# Designing a minibinder against a bacterial DUF1285 domain-containing protein

Target sequence: MKSIADFSVLRIKDEAYDIVIKHDGAWWHEGVPIKRSALVRLFNTVLRYDGEKDEYWLVTPAEAGRIKVEDVPYVITDFYNENGTLYLVTNLGKEIAVSDQNPIEVCEDKVTQMMLPYVDTGGGLKARLGRAVYYKLIDTAQEKEAGRWYITSAGQDFLIGTINDDT

Starting binder sequence: NPESEEAARALIERLLRLLREIRDGPEDAPESLPRERDSLTEMLVEAFEKGDDEQVERIRQAFFRFFRAALEAARQ

Backbone model:
């Protein structure tokens, strides 16, 4: 699906929605958690990130509205290795193969200020490793430079932690 | 284009029914709703490429109704 899928050729109305994606990845509407996971997954299919403005939007052919995201829209809740590749699993069940196409980057959590590993799930929509998952993963890591810890995936090394990350 | 109009209207009604099933049904309801929405998106692309402005506006209004119903469902 080409060009029209970005909906820029359609005259959509811009709004703001009272939706917040919380630090734990939960969706809240008008101050109340959205209880139905199928509905959260539906909204997630129209979630877009504007990297120039650092803004998140829900975008349909008829309308678009900004939403708030406390840190990033997704949380990594599990991981596994298969044939030398690390796979990360988001809270919505998407699996991300860690590679030079989907690299891990260590960034500051906007809520806790911890330095944690992040991965782009596509289109700038990022996932943060949950703290418990991070500690499990760093237990398998190898120090390759003083104070810098790496994991290997798909034949490449990715920095996931530093010696001064509050250990 | 009467055939396209009827097909769009039928798909809109199915989408609204599926949304009601998400609202009223079990939390792990079937994931058919995104597939049906994608079909409506394809019809929108076709109508736009053919210059069928009435069909384009009809489908856009359907997306509007659908998304507003989804927002209302989120209030439960």

Nothing here is measured in a laboratory: the structures are predicted, and each outcome is a model's judgement of the interface.

## Step 1: Leu33→Ile + Ala70→Pro

The variant ranks far lower than the starting design, which remains the running best. No reliable complex is predicted. Originally, binder Leu33 in helix 2 rests against target Leu42, and Ala70 in helix 3 against target Phe43. Proline lacks the amide hydrogen a helix needs, making it the likelier culprit, although branched isoleucine may also fit poorly.

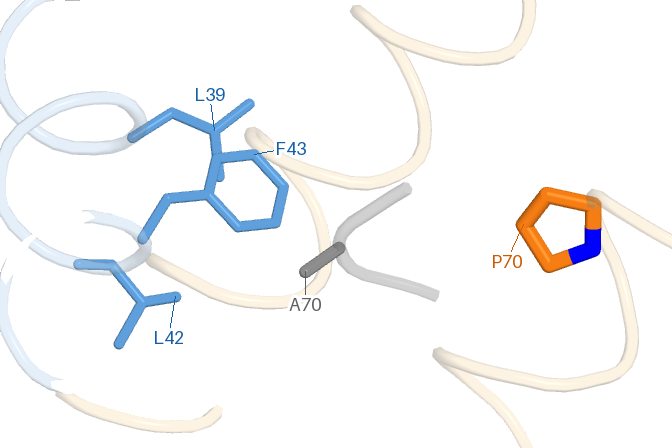
Ala70→Pro, overlaid on the earlier pose near target Leu39, Leu42 and Phe43, with the old side chain gray, the new one orange and target residues blue. Each close-up shows one of several predicted models, with close polar atoms joined by dashes; some don't hold up in repeat predictions, and the text doesn't count them.

## Step 2: Arg37→Asn + Leu71→Val

These mutations are predicted to weaken binding greatly, leaving the binder's placement uncertain. Its Arg37 in helix 2 hydrogen-bonds to target Thr45, while Leu71 in helix 3 lies against target Tyr17 and Phe43. Both replacements are shorter and may fail to reach those partners.

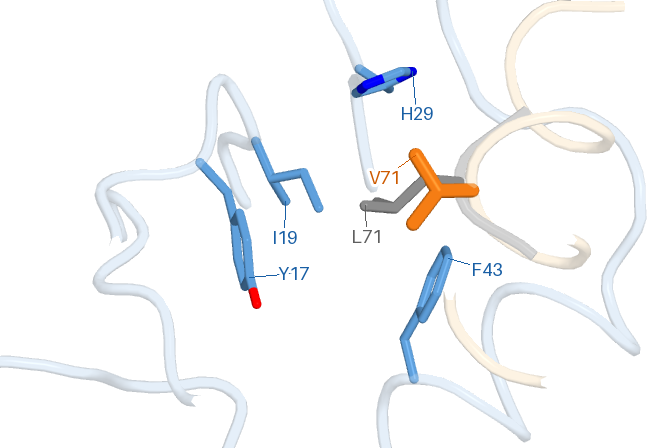
Leu71→Val beside target Tyr17, Ile19, His29 and Phe43.

## Step 3: Leu33→Glu + Gln76→Leu

This pair ranks lower. Binder position 33 gives up target Leu42 and leans on target Thr45 instead, while the terminal residue 76 only grazes target Lys35 in either form. Replacing a hydrophobic contact with a charged side chain probably accounts for the decline.

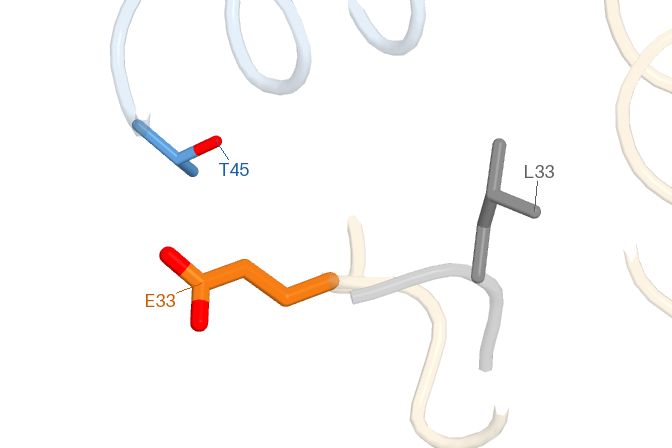
Leu33→Glu near target Thr45, with the old binder overlaid on the new pose.

## Step 4: Glu42→Asp + Arg60→Tyr

The design ranks higher and becomes the running best. Binder position 42 in helix 2 has no stable target contact before or after. In helix 3, Arg60 only skims the target loops at Leu10–Ile12 and Pro61–Ala62, whereas Tyr60 settles against target Pro61. Aromatic rings pair well with proline, which may outweigh binder Ile22 losing touch with target Leu39, though neither mutation is tested alone.

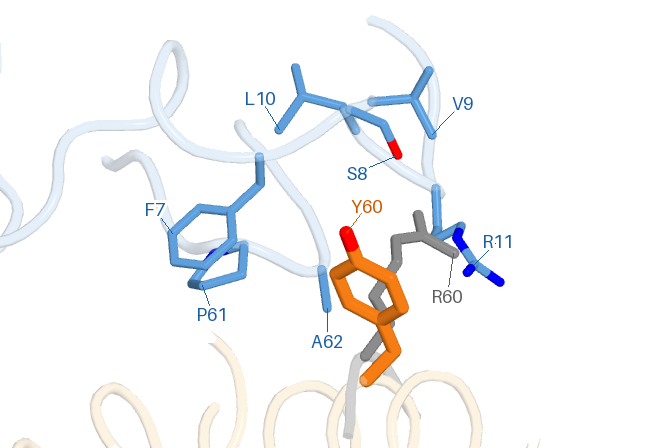
Arg60→Tyr near target Phe7 to Arg11, Pro61 and Ala62.

## Step 5: Thr41→Ile + Tyr60→Arg

Binding is predicted to weaken, so both mutations are dropped. Binder Ile41 in helix 2 meets target Lys2, where threonine had no lasting partner. Arg60 trades the ring contact with target Pro61 for packing on target Leu10 and a hydrogen bond to its backbone. Binder Ile22 also shifts its packing from target Arg36 to Leu39. With gains and losses mixed, the contacts offer no clear explanation.

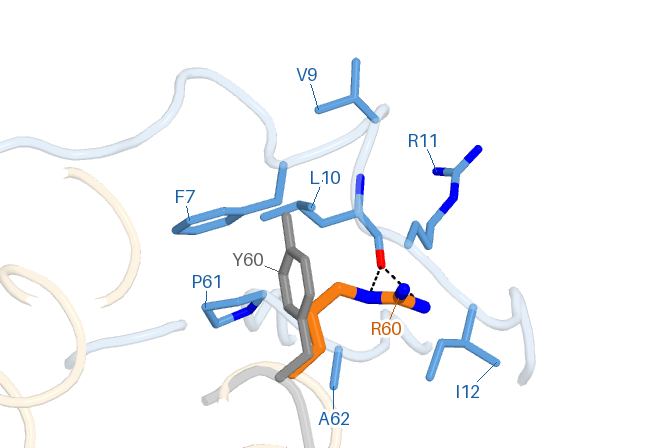
Tyr60→Arg near target Phe7, Val9 to Ile12, Pro61 and Ala62.

## Step 6: Pro34→Arg + Phe63→Tyr + Ala74→Gly

The combination ranks far below the running best and yields no dependable complex. Beforehand, binder Pro34 in helix 2 touches target Thr45; in helix 3, Phe63 touches target Pro61, and Ala74 nestles among target His29, Ile34 and Phe43. Glycine removes that methyl group and tends to loosen helices, while arginine brings a positive charge near target Arg41. Either could be costly.

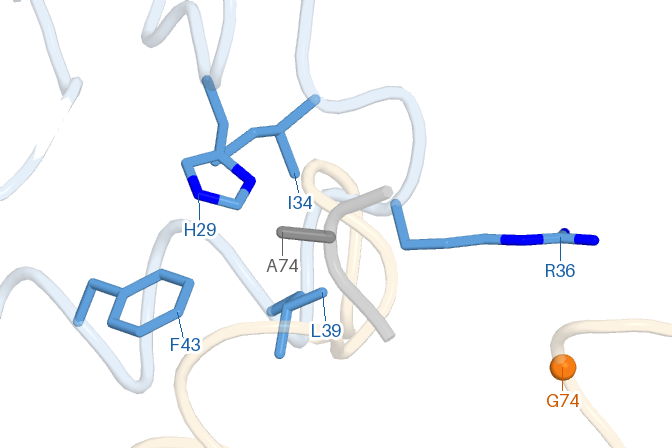
Ala74→Gly, overlaid on the earlier pose near target His29, Ile34, Arg36, Leu39 and Phe43.

## Step 7: Val45→Leu + Phe66→Met

A large loss of binding is predicted, with no trustworthy docking arrangement. In the running best, binder Val45 in helix 2 contacts target Lys2 and Phe7, and Phe66 in helix 3 covers target Leu42. Both replacements remain hydrophobic, so shape may matter, with flexible methionine perhaps a poor substitute for a flat ring.

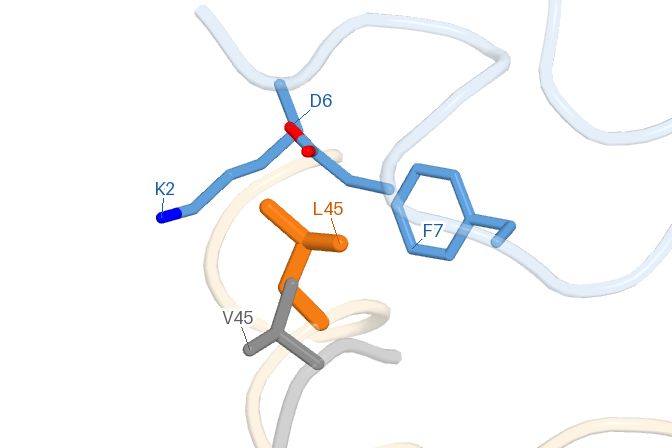
Val45→Leu, overlaid on the earlier pose near target Lys2, Asp6 and Phe7.

## Step 8: Arg37→Leu + Leu71→Asp

This variant ranks far lower, and the model cannot place it convincingly. Leucine at binder position 37 cannot make the side-chain hydrogen bond to target Thr45. Aspartate at 71 would press a charge against target Tyr17 and Phe43, probably at a high cost in desolvation. As in step 2, the two effects cannot be separated.

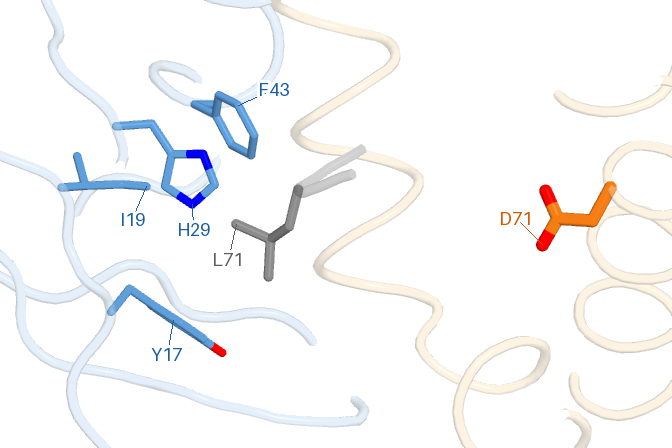
Leu71→Asp, overlaid on the earlier pose near target Tyr17, Ile19, His29 and Phe43.

## Step 9: Gly25→Glu + Asp38→Met + Leu44→Val

Predicted binding weakens sharply, and the binding mode becomes uncertain. Binder Gly25, in the loop after helix 1, makes a backbone hydrogen bond to target Arg36, possibly using a conformation that glutamate adopts less easily. In helix 2, Asp38 has no consistent target partner, but Leu44 reaches target Pro61, which the shorter valine may miss.

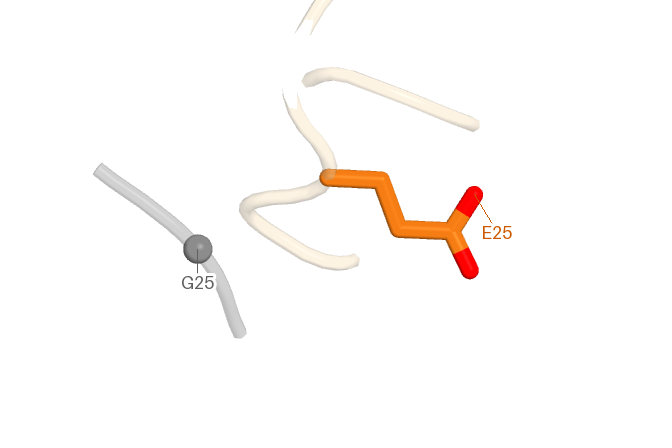
Gly25→Glu, overlaid on the earlier pose, with no target residue close enough to be drawn.

## Step 10: Arg37→Ala + Arg75→Ala

The double alanine variant ranks much lower. Binder position 37 loses its hydrogen bond to target Thr45, and position 75 in helix 3 loses its salt bridge to target Glu30 and its packing on His29 and Glu30. The binder also moves: its Leu18 meets target Arg41 and Leu42, and its Glu21 meets target Ala38, while Ile22 and Arg23 lose their backbone hydrogen bonds to target Arg36. One or both arginines therefore seem to hold the binder in register.

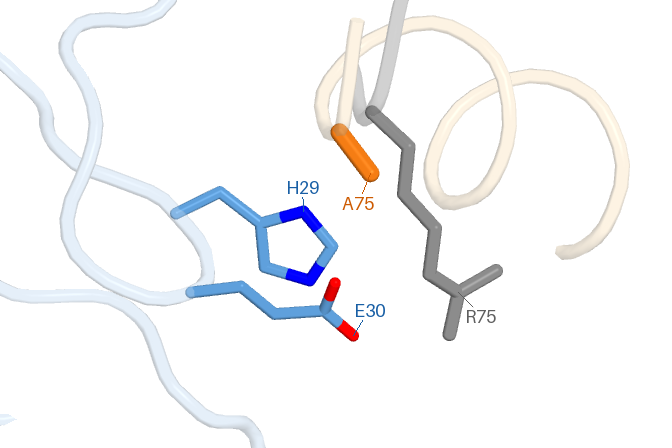
Arg75→Ala beside target His29 and Glu30.

## Step 11: Leu33→Lys + Glu57→Pro

These mutations rank far lower and give no credible complex. Lysine puts a charge where binder Leu33 meets target Leu42, echoing step 3. Binder Glu57 only brushes target Arg11, so any harm from proline would more likely come from distorting helix 3.

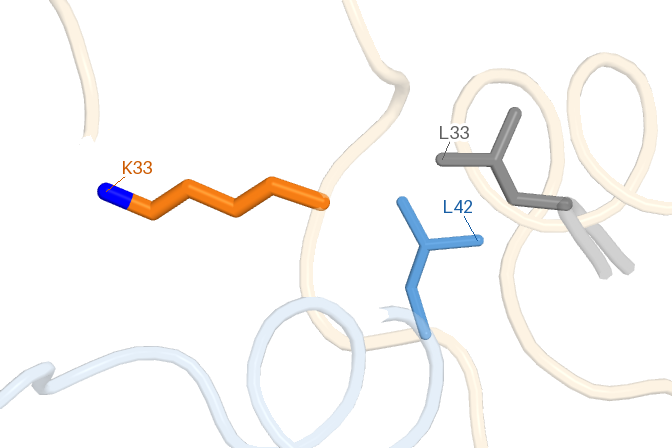
Leu33→Lys, overlaid on the earlier pose beside target Leu42.

## Step 12: Glu31→Asn + Tyr60→Arg + Phe63→Tyr

Together these are predicted to strengthen binding, and all three enter the running best. In the binder's loop, Asn31 rests on target Ala38, where glutamate had no settled contact in the preceding design. Arg60 exchanges packing on target Pro61 for packing on Ile12 and hydrogen bonds to the backbones of Leu10 and Pro61. Binder Tyr63 keeps target Pro61 and adds Thr60.

Elsewhere, binder Glu27 gains target Lys35 and Arg36, and Ile22 regains target Leu39, while Ala74 loses target His29. Arg60 and Tyr63 each appeared in a lower-ranking variant, so their value may depend on context, or the accompanying mutations may have caused those losses.

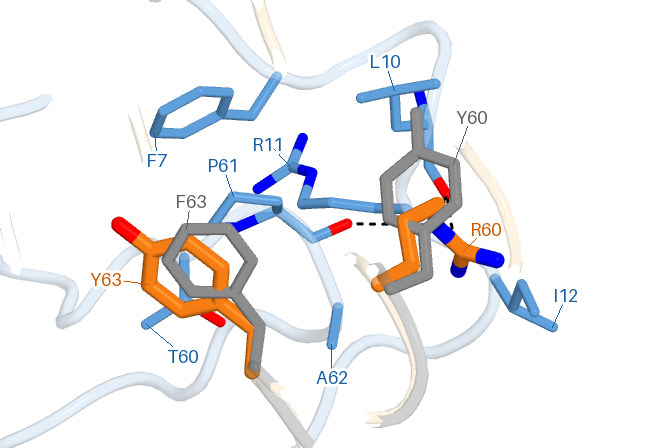
Tyr60→Arg + Phe63→Tyr near target Phe7, Leu10 to Ile12 and Thr60 to Ala62.

## Step 13: Asn31→Asp + Val45→Leu

The ranking is essentially unchanged, and the running best stays. Binder Asp31 keeps target Ala38 and adds a salt bridge to target Arg41, but Leu45 loses valine's contact with target Ile4 and only skims Lys2. Binder Arg60 swaps its hydrogen bond to target Pro61 for packing on Ala62. These effects may cancel. Tolerance of Leu45 here casts suspicion on Met66 in step 7, although the background differs.

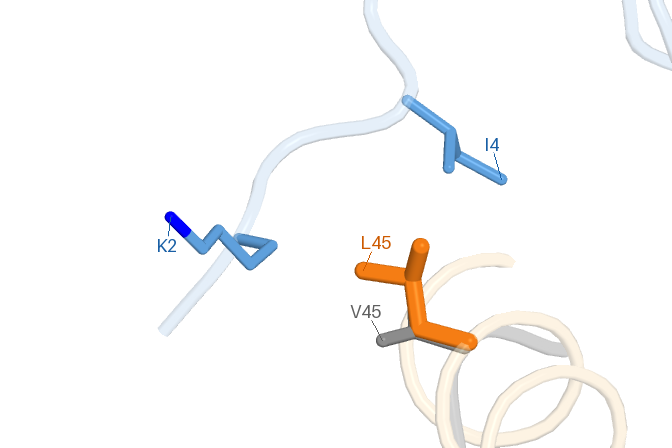
Val45→Leu near target Lys2 and Ile4.

## Step 14: Leu19→Glu + Ile22→Leu + Phe66→Trp

Binding is predicted to be much weaker. In binder helix 1, position 19 moves from grazing target Leu39 to grazing Leu42. Leu22 retains the backbone hydrogen bond to target Arg36 and the contact with Ala38, but trades packing on Arg36 and Leu39 for Leu42. Binder Trp66 still covers target Leu42, and Ala74 regains target His29.

Meanwhile, binder Glu27 loses its packing on target Lys35, its salt bridge to Arg36 and its backbone hydrogen bond to Ser37. Reshaping the surface around target Leu42 may have dislodged this loop.

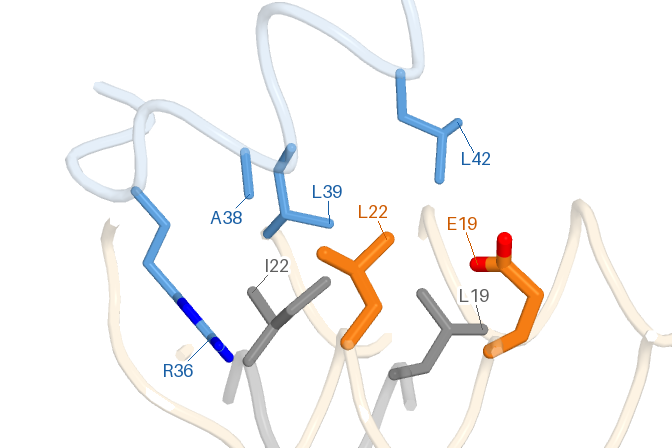
Ile22→Leu + Leu19→Glu near target Arg36, Ala38, Leu39 and Leu42.

## Step 15: Pro34→Ile + Phe64→Tyr

This design ranks higher and takes over as the running best. Binder Pro34 had no persistent contact in the preceding design, whereas Ile34 lies against target Arg41, Leu42 and Thr45. Tyr64 in helix 3 meets target Ala62 and Glu63, as phenylalanine did. Binder Asp28 gains a hydrogen bond to target Ser37, while Arg75 leaves target His29. The added nonpolar packing at 34 is the more apparent explanation, though it is not isolated.

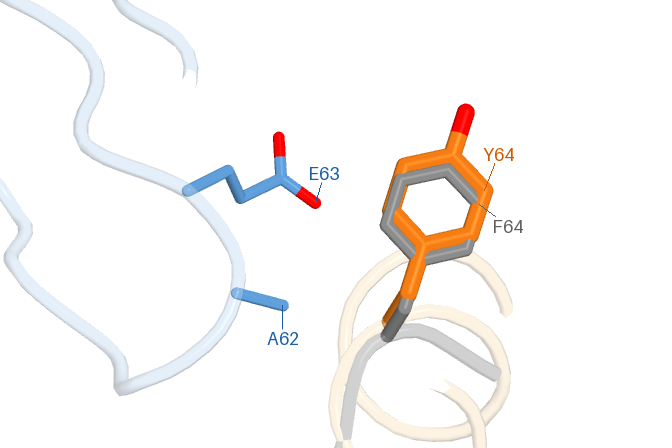
Phe64→Tyr beside target Ala62 and Glu63.

## The final design

The design from step 15 is the best overall, ranking far above the start with a confidently predicted interface. It carries Glu31→Asn + Pro34→Ile + Glu42→Asp + Phe63→Tyr + Phe64→Tyr, with position 60 restored to arginine.

Final binder sequence: NPESEEAARALIERLLRLLREIRDGPEDAPNSLIRERDSLTDMLVEAFEKGDDEQVERIRQAYYRFFRAALEAARQ

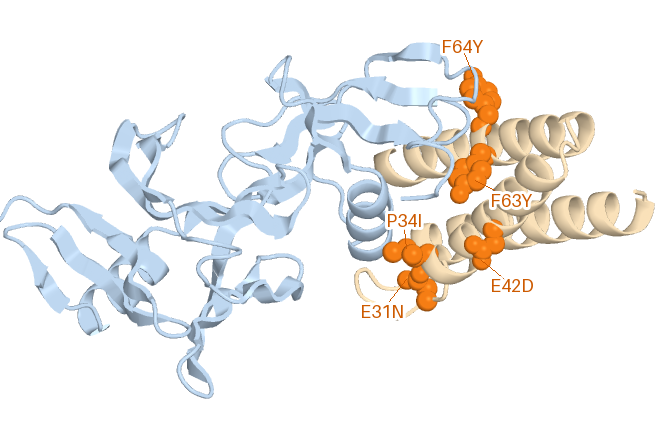
The final complex, with the target pale blue, the binder pale orange and side chains that differ from the start as orange spheres.

## What the target wants from a binder

The predictions favor hydrophobic coverage of target Leu42 and Phe43. Binder Leu33, Ile34 and Phe66 cover Leu42, while Phe67, Ala70, Leu71 and Ala74 surround Phe43, with Phe67 and Leu71 also reaching target Tyr17. Binder Leu44 and an aromatic ring at 63 suit target Pro61, and a ring at 64 suits target Ala62 and Glu63.

Around this core, the favored design uses long polar side chains: binder Arg37 to target Thr45, Arg60 to the backbone of target Arg11 and Pro61, Arg68 to target Glu15 and Glu63, and Arg75 to target Glu30. Binder Ile22, Arg23, Gly25, Glu27 and Asp28 grip target Lys35–Ser37, largely through hydrogen bonds.

Because mutations always come in groups, the warnings are inferences. The predictions argue against charges at binder positions 33 and 71, shorter side chains at 37, 44, 71 and 75, proline or glycine in helix 3, and replacing Ile22, Gly25 or Phe66.